# Substitutions in a nanobody against an archaeal lipoyl synthase

The target is lipoyl synthase from Archaea: MIAGEVCTRGCRFCAVGTVRTPPDLDPEEPRELADAVKRMGLSYAVITVVNRDDLSDGGASHYKECIQRVSETNPGVGLELLCSDLDGNLDSLEMLLEGLPLKVFAHNVECVPRLDSVVRDPRASFEQSLKILRYAKEIRPDLMTKTSLMVGLGETDEEISEAMAMVREAGVDMITLGQYLQPSIRHLPIDRFPEPESFADWDGTARGLGFRAVASGPLVRSSYRAGLLWEEAMGGEPVVTRDSTGSAVSHIFSAERATSAKVENP

The starting nanobody, numbered sequentially like the target, is: QVQLQESGGGLVQPGGSLRLSCAASGFTFSKNPMRWYRQAPGEEREFVAFISRSGRYKNYADSVKGRFTISRDNGKNTLYLQMNSLKPEDTAVYFCVASQSGFNLSWGQGTQVTVSS

Computed backbone of the complex, before any changes:
């Protein structure tokens, strides 16, 4: 996780701490992140951020520098950015994505639209998230775009299908669906644990809508087998067709040496 | 109240040219990306072209690349589509499209383009 250890938003599903005025950005983080990726010998990396609404560009220039430095130091490594909504600022998104050596631009919608006010910070919405995802695809059609839904927050099956259709209509290429897991008793209660068959049905529904890659299952997170999912989106084999279940695991990288808090999934 | 008014459609022979215009009002035109879509009889609406707010980014459907050019004049609140080397398969109603939100698209009434000999 880059841009700090704390978030400017207080989403009810997220374990990341919340403040109004976080510490200044670490100017050494781009170099330190690039060196860490090199030491790990990764072939594909997912880089995550926290929300920085206190910054005029939402942190976009810092994220860009981080990705550029990782790419320069690690030629041939596939890069995925799990980005904030940049407060809906399309200028920040344009600046971020211009020339960015990225395979996947990801931003999570998290829940169905009806649950925005229950689940997400008041400054976040399904609509604003789709605005960012649609625009990213429109200005960089060469990038795969990706989102994630958590299930078990109080939604209906019909709402999940409708949300997936809205996401696909916005031009999003890749989707993951996973079980909401309560980080602590202070967070939203789990509404339900869908059966594995429900996740299989949602996989089929998503593929029927035209998503190029889908991962749907109780243990699936937004970073789940990210490199293989990107290869599936490019026309490769579906993620679950390997000869050994779980044999390919994407790495979530955090900037721990830059004092950023590590968060595996929202 | 978003208002989008297309004009410049008509009948043209194959290989001909047309220039479509879209007059926009009821929103800040210069802060919004713009699009052209088209719909042939019995078909779903199809993406044609995209232009970013400043005009810096432009993208086209494969079927029109090299023949169509999208442009905008933010001073006149007007979107354009220059269509060259027209083919019978370009026959459709052409729509000017704006978005002020993630999925609330605003559509014009459309202008008919017919390409036939």
């Amino acid at each position: 996780m880059i841009a700090g250890e704390v978030c400017t938003r207080g989403c009810r599903f997220c374990a990341v701490g919340t403040v109004r005025t976080p510490p200044d950005l670490d100017p050494e983080e781009p170099r330190e992140l690039a060196d860490a990726v090199k030491r790990m010998g990764l072939s594909y990396a997912v880089i995550t951020v926290v929300n920085r609404d206190d910054l005029s560009d939402g942190g976009a220039s810092h994220y860009k520098e981080c990705i550029q430095r990782v790419s320069e130091t690690n030629p041939g490594v596939g890069l995925e950015l799990l980005c904030s909504d940049l407060d809906g600022n399309l200028d920040s998104l344009e600046m971020l994505l211009e020339g960015l050596p990225l395979k996947v631009f990801a931003h999570n919608v998290e829940c169905v639209p009806r649950l925005d006010s229950v689940v997400r910070d008041p400054r976040a919405s399904f609509e604003q998230s789709l605005k960012i995802l649609r625009y990213a695809k429109e200005i960089r059609p060469d990038l795969m775009t990706k989102t994630s839904l958590m299930v078990g927050l109080g939604e209906t099956d019909e709402e999940i299908s409708e949300a997936m259709a809205m996401v696909r209509e916005a031009g999003v290429d890749m989707i993951t669906l996973g079980q909401y897991l309560q980080p602590s008793i202070r967070h939203l209660p789990i509404d339900r644990f869908p059966e594995p068959e429900s996740f299989a049905d949602w996989d089929g529904t998503a593929r029927g809508l035209g998503f190029r890659a889908v991962a749907s299952g109780p243990l699936v997170r937004s970073s789940y087998r990210a490199g293989l999912l990107w290869e599936e989106a490019m026309g490769g084999e579906p993620v679950v067709t390997r000869d050994s279940t779980g044999s390919a695991v994407s790495h979530i990288f955090s900037a721990e040496r830059a004092t950023s808090a590590k968060v595996e999934n929202p | 109240q978003v208002q989008l008014q297309e004009s410049g459609g008509g009948l043209v022979q194959p290989g001909g040219s047309l220039r479509l215009s879209c007059a926009a009002s009821g929103f800040t035109f210069s802060k919004n990306p713009m699009r052209w879509y088209r719909q042939a009889p019995g078909e779903e609406r199809e993406f044609v072209a995209f232009i970013s707010r400043s005009g810096r980014y432009k993208n086209y459907a494969d079927s029109v690349k090299g023949r169509f050019t999208i442009s905008r004049d933010n001073g006149k609140n007007t979107l354009y589509l220059q269509m060259n080397s027209l083919k019978p398969e370009d026959t459709a109603v052409y729509f000017c499209v704006a978005s002020q939100s993630g999925f609330n698209l605003s559509w014009g009434q459309g202008t008919q383009v017919t390409v036939s000999s």

All structures here are computed, and every statement about binding is a prediction drawn from a modeled interface rather than a measurement.

## Ser101 to Gly

What happens when Ser101, in the binder's CDR3, becomes Gly? The variant ranks about the same as the starting design, which remains the reference. Serine hydrogen-bonds to the target's Glu127, whereas glycine only grazes Glu127 and Lys131. That bond appears dispensable.

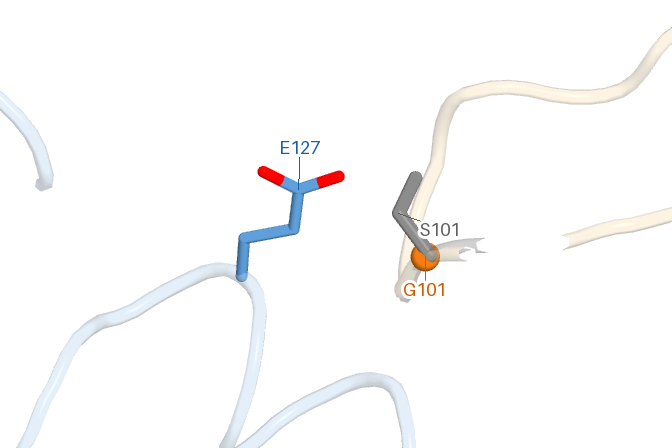
Ser101 to Gly beside the target's Glu127, with the old side chain gray, the new one orange and target residues blue. In every panel, a dashed line is a polar contact in that particular model; the text goes by what most predictions agree on, which may be fewer bonds.

## Arg53 to Glu, Ser101 to Tyr and Phe103 to Tyr

How does the binder fare with Glu for Arg53 in CDR2 and Tyr for both Ser101 and Phe103 in CDR3? It is predicted to bind worse, and the reference stays. Arg53 had formed salt bridges with the target's Asp91 and Glu94, while Phe103 lay against Phe126, Glu127, Leu130 and Met166. Glutamate might be repelled by those acids, but the variant cannot be placed reliably, so its contacts offer no explanation.

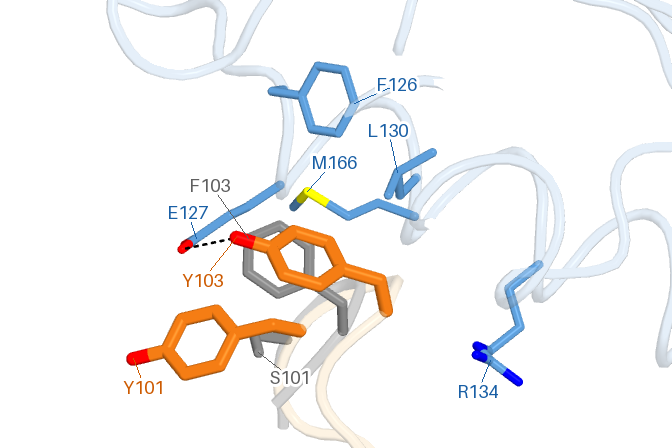
Phe103 to Tyr and Ser101 to Tyr, with the target's Phe126, Glu127, Leu130, Arg134 and Met166.

## Ser99 to Glu, Ser101 to Gly and Gly102 to Val

What comes of changing CDR3's Ser99 to Glu, Ser101 to Gly and Gly102 to Val together? Computed binding goes up, and this variant becomes the reference.

Ser99 had no steady contact, but Glu99 forms a salt bridge with the target's Arg134, despite lying near the like-charged Glu138. Val102 keeps glycine's backbone hydrogen bond to Arg134, adds one to Glu127, and rests against Glu127, Leu130 and Lys131. Since Gly101 was neutral alone, the gain probably comes from the new charge pair, the added packing or both.

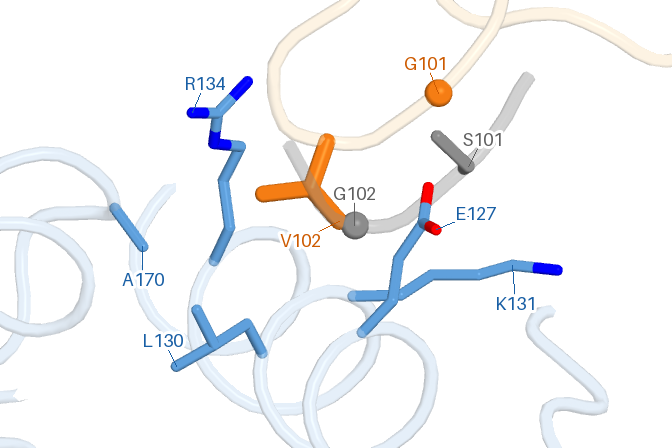
Gly102 to Val and Ser101 to Gly, with the target's Glu127, Leu130, Lys131, Arg134 and Ala170.

## Tyr57 to Phe

Does it matter if CDR2's Tyr57 loses its hydroxyl to become Phe? The ranking hardly moves, so the reference is kept. Both rings touch the target's Glu94 and Ile139, and phenylalanine also reaches Glu98 and Arg140. The hydroxyl seems unimportant, and the extra contacts bring no clear benefit.

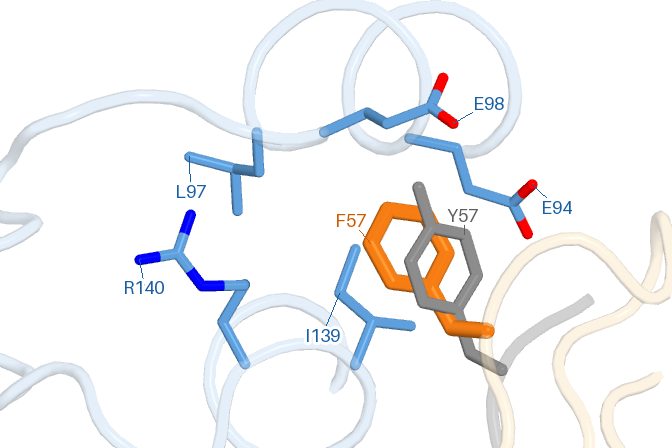
Tyr57 to Phe among the target's Glu94, Leu97, Glu98, Ile139 and Arg140.

## Leu105 to Asp

What is the effect of replacing Leu105 in CDR3 with Asp? This substitution is expected to enhance affinity and is carried forward. Leucine only brushed the target's Arg134, while aspartate forms a salt bridge with it. The binder's Gly101 also gains a backbone hydrogen bond to that arginine. A carboxylate plausibly suits this positively charged neighbor better than a hydrocarbon does.

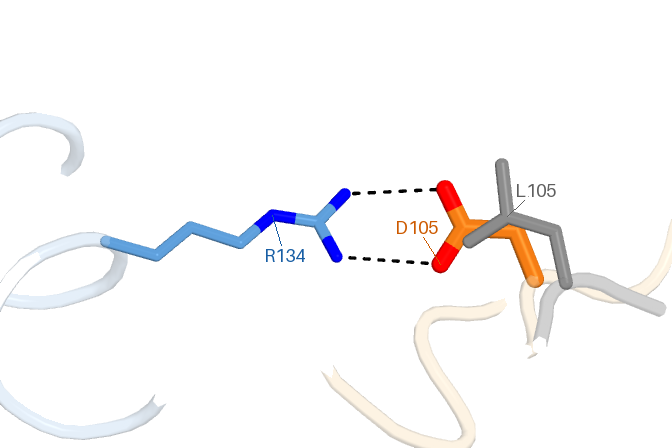
Leu105 to Asp next to the target's Arg134.

## Arg53 to Ile

And if CDR2's Arg53 becomes Ile? The variant ranks better and takes over as the reference.

Arginine touched the target's Leu90 and formed a salt bridge with Asp91. Isoleucine nestles against Leu90, Asp91 and Tyr135, with a backbone hydrogen bond to Tyr135. Nearby, the binder's Lys31 now pairs with Asp91, Pro33 meets Leu90, and Ser54 hydrogen-bonds to Glu94. A compact nonpolar side chain apparently fits this patch while its neighbors satisfy the acids.

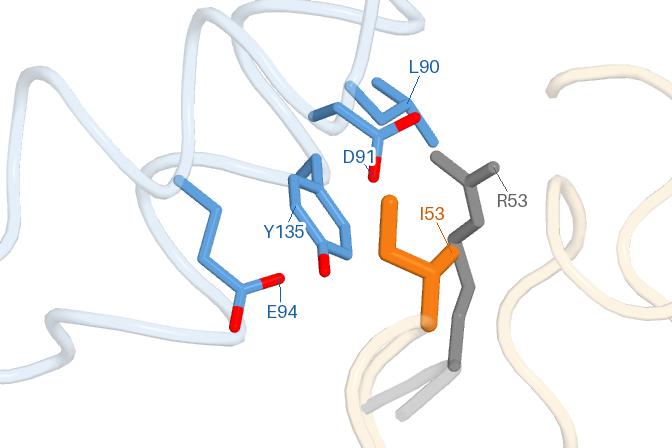
Arg53 to Ile, with the target's Leu90, Asp91, Glu94 and Tyr135.

## Ser52 to Phe and Ile53 to Asn

How does CDR2 respond when Ser52 becomes Phe and Ile53 becomes Asn? Computed binding drops sharply, and the pair is discarded. Serine touched the target's Tyr135, and phenylalanine extends this to Leu90, Glu94 and Ile139. Asn53 trades isoleucine's contacts for a hydrogen bond to Asp91. In CDR3, Glu99 gains a hydrogen bond to Tyr135, but Asp105 loses its salt bridge to Arg134. The bulky ring, the lost isoleucine or both could be responsible.

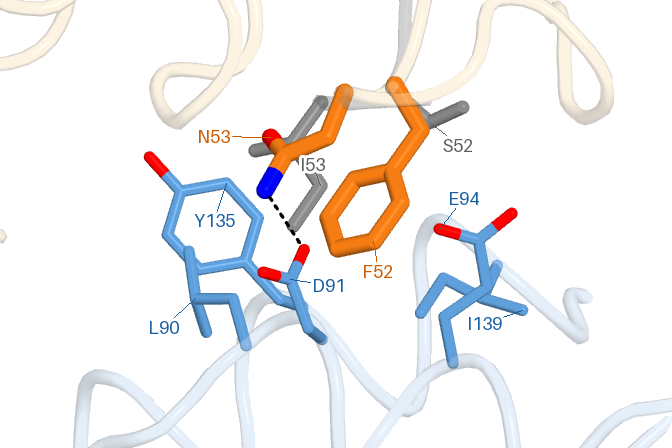
Ser52 to Phe and Ile53 to Asn, with the target's Leu90, Asp91, Glu94, Tyr135 and Ile139.

## Ile53 to Tyr

What about changing only Ile53, this time to Tyr? The variant is predicted to bind far worse, leaving Ile53 in the reference. Tyrosine hydrogen-bonds to the target's Asp91 and touches Glu94 and Tyr135, but gives up Leu90 and the backbone bond to Tyr135. The binder's Lys31 and Pro33 also lose their contacts with Asp91 and Leu90, respectively. The ring may be too large for the close fit that isoleucine allows.

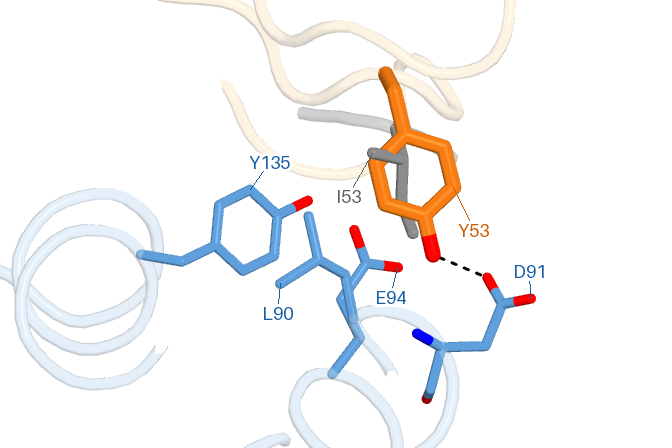
Ile53 to Tyr beside the target's Leu90, Asp91, Glu94 and Tyr135.

## Arg56 to Tyr and Val102 to Asp

Where does the design land with Tyr for Arg56 in CDR2 and Asp for Val102 in CDR3? It ranks far below the reference and is set aside. Arg56 had a salt bridge with the target's Glu98, which tyrosine scarcely reaches. Asp102 keeps valine's contact with Leu130, loses Lys131 and pairs with Arg134. The lost bridge may be costly, as may a charge beside nonpolar Leu130, but the two effects cannot be separated.

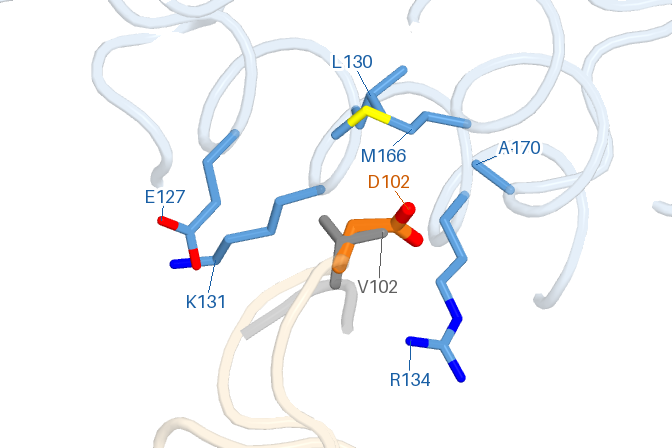
Val102 to Asp, with the target's Glu127, Leu130, Lys131, Arg134, Met166 and Ala170.

## Asn59 to Tyr

What does Tyr do in place of CDR2's Asn59? Computed binding is essentially unchanged, and Asn59 stays. Asparagine hydrogen-bonds to the backbone of the target's Glu138. Tyrosine bonds to the backbone of Ile139 instead and leans on Ile139 and Pro141, which looks like an even exchange.

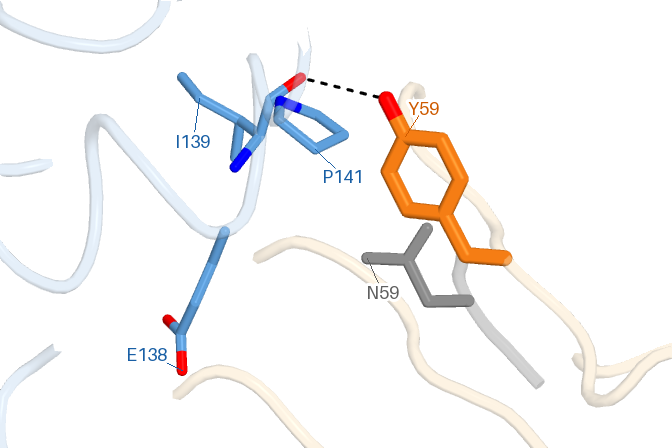
Asn59 to Tyr near the target's Glu138, Ile139 and Pro141.

## Phe103 to Leu

How does swapping CDR3's Phe103 for Leu play out? The variant ranks level with the reference, which stands. Phenylalanine lies against the target's Leu130, Met166 and Glu169, while leucine makes only glancing contact with the last two. The ring's packing therefore seems to contribute little.

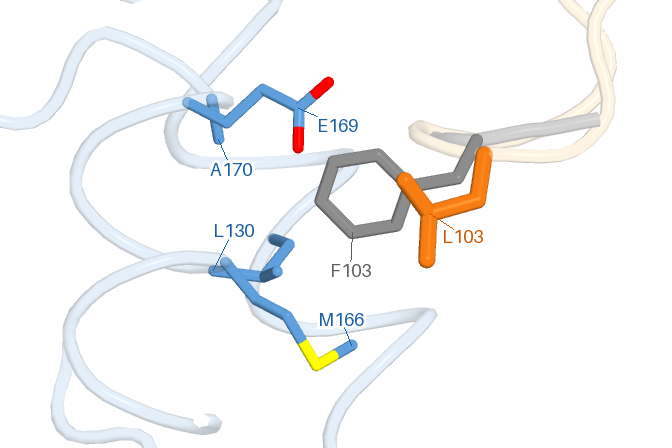
Phe103 to Leu, with the target's Leu130, Met166, Glu169 and Ala170.

## Pro33 to Ala

What follows when Pro33 in CDR1 becomes Ala? Predicted affinity holds steady, and the reference keeps Pro33. Proline touches the target's Leu90 and Tyr135, and alanine retains only Tyr135. Neither the rigid ring nor its contact with Leu90 appears essential.

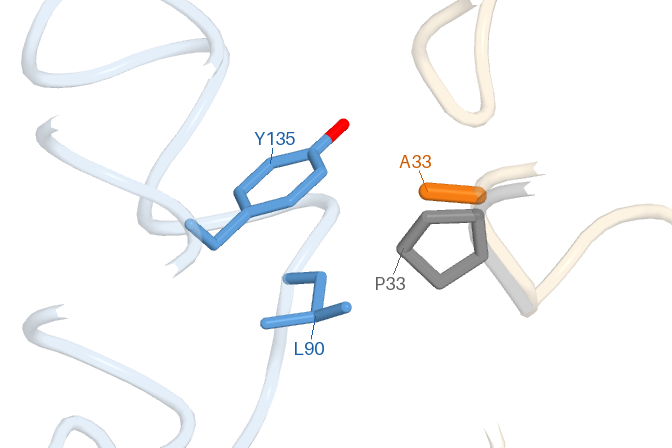
Pro33 to Ala beside the target's Leu90 and Tyr135.

## Ser54 to Thr, Arg56 to Leu and Gly101 to Asn

What is the combined effect of Ser54 to Thr and Arg56 to Leu in CDR2, with Gly101 to Asn in CDR3? They are expected to reduce affinity and are not kept.

Thr54 preserves serine's hydrogen bond to the target's Glu94. Leu56 still touches Glu98 but cannot form arginine's salt bridge. Asn101 hydrogen-bonds to Glu127, while glycine's backbone bond to Arg134 disappears. Either loss could matter. Both variants lacking Arg56 rank worse, which hints at its value without isolating it.

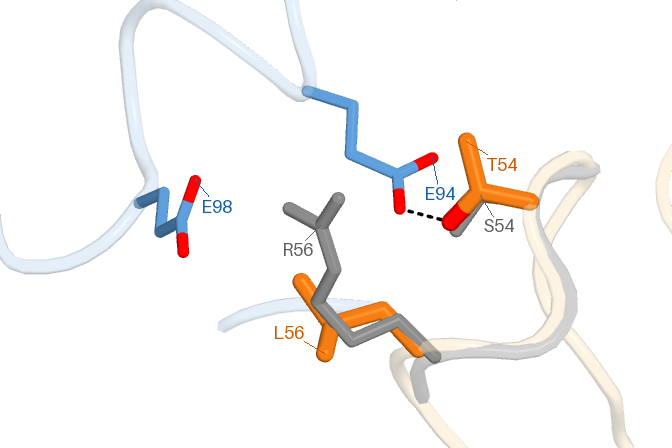
Arg56 to Leu and Ser54 to Thr, with the target's Glu94 and Glu98.

## Asn32 to Ser and Phe103 to Arg

What results from Asn32 to Ser in CDR1 together with Phe103 to Arg in CDR3? The variant is predicted to bind better and becomes the reference.

Neither residue at position 32 makes steady contact with the target. Arg103 loses phenylalanine's contact with Leu130, but still lies along Met166 and forms salt bridges with Glu162 and Glu169. Matching these acids is the likelier source of the gain, although an indirect effect of Ser32 cannot be excluded.

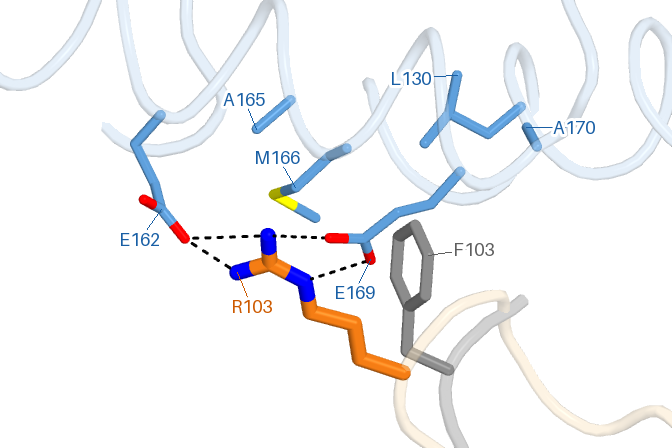
Phe103 to Arg, with the target's Leu130, Glu162, Ala165, Met166, Glu169 and Ala170.

## The resulting design

The best design carries Ser32, Ile53, Glu99, Gly101, Val102, Arg103 and Asp105. It ranks far better than the start, and its interface is modeled with confidence.

Its sequence is: QVQLQESGGGLVQPGGSLRLSCAASGFTFSKSPMRWYRQAPGEEREFVAFISISGRYKNYADSVKGRFTISRDNGKNTLYLQMNSLKPEDTAVYFCVAEQGVRNDSWGQGTQVTVSS

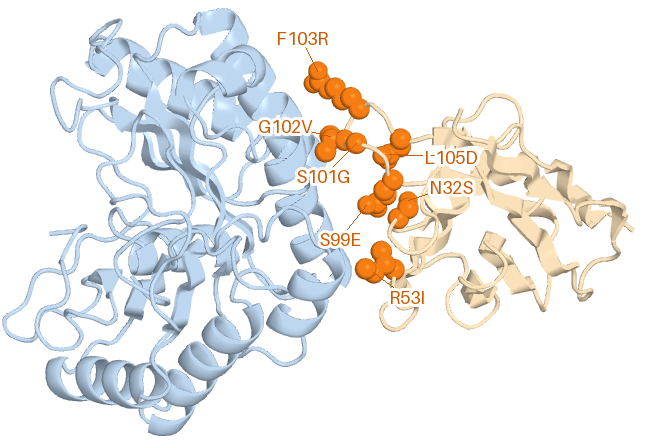
The whole final complex, with the target pale blue, the binder pale orange and side chains that differ from the start as orange spheres.

## What this target wants

The predictions favor charges matched to each part of this largely helical surface. The binder's acidic Glu99 and Asp105 meet the target's Arg134. Its basic Arg103 meets Glu162 and Glu169, and Arg56 meets Glu94 and Glu98.

They also favor compact nonpolar side chains: Ile53 against the target's Leu90 and Tyr135, and probably Val102 against Leu130 and Ala170. The binder's Arg35 and Phe50 add contacts around Glu138, though neither was varied. Positions 33, 57 and 59 tolerate the alternatives tried.

The clearest thing to avoid is tyrosine at binder position 53. Bulk at 52, asparagine at 53, an acid at 102 and removal of Arg56 are also suspect, though each was tried only in combination. A new hydrogen bond or salt bridge does not ensure better predicted binding when other contacts are lost with it.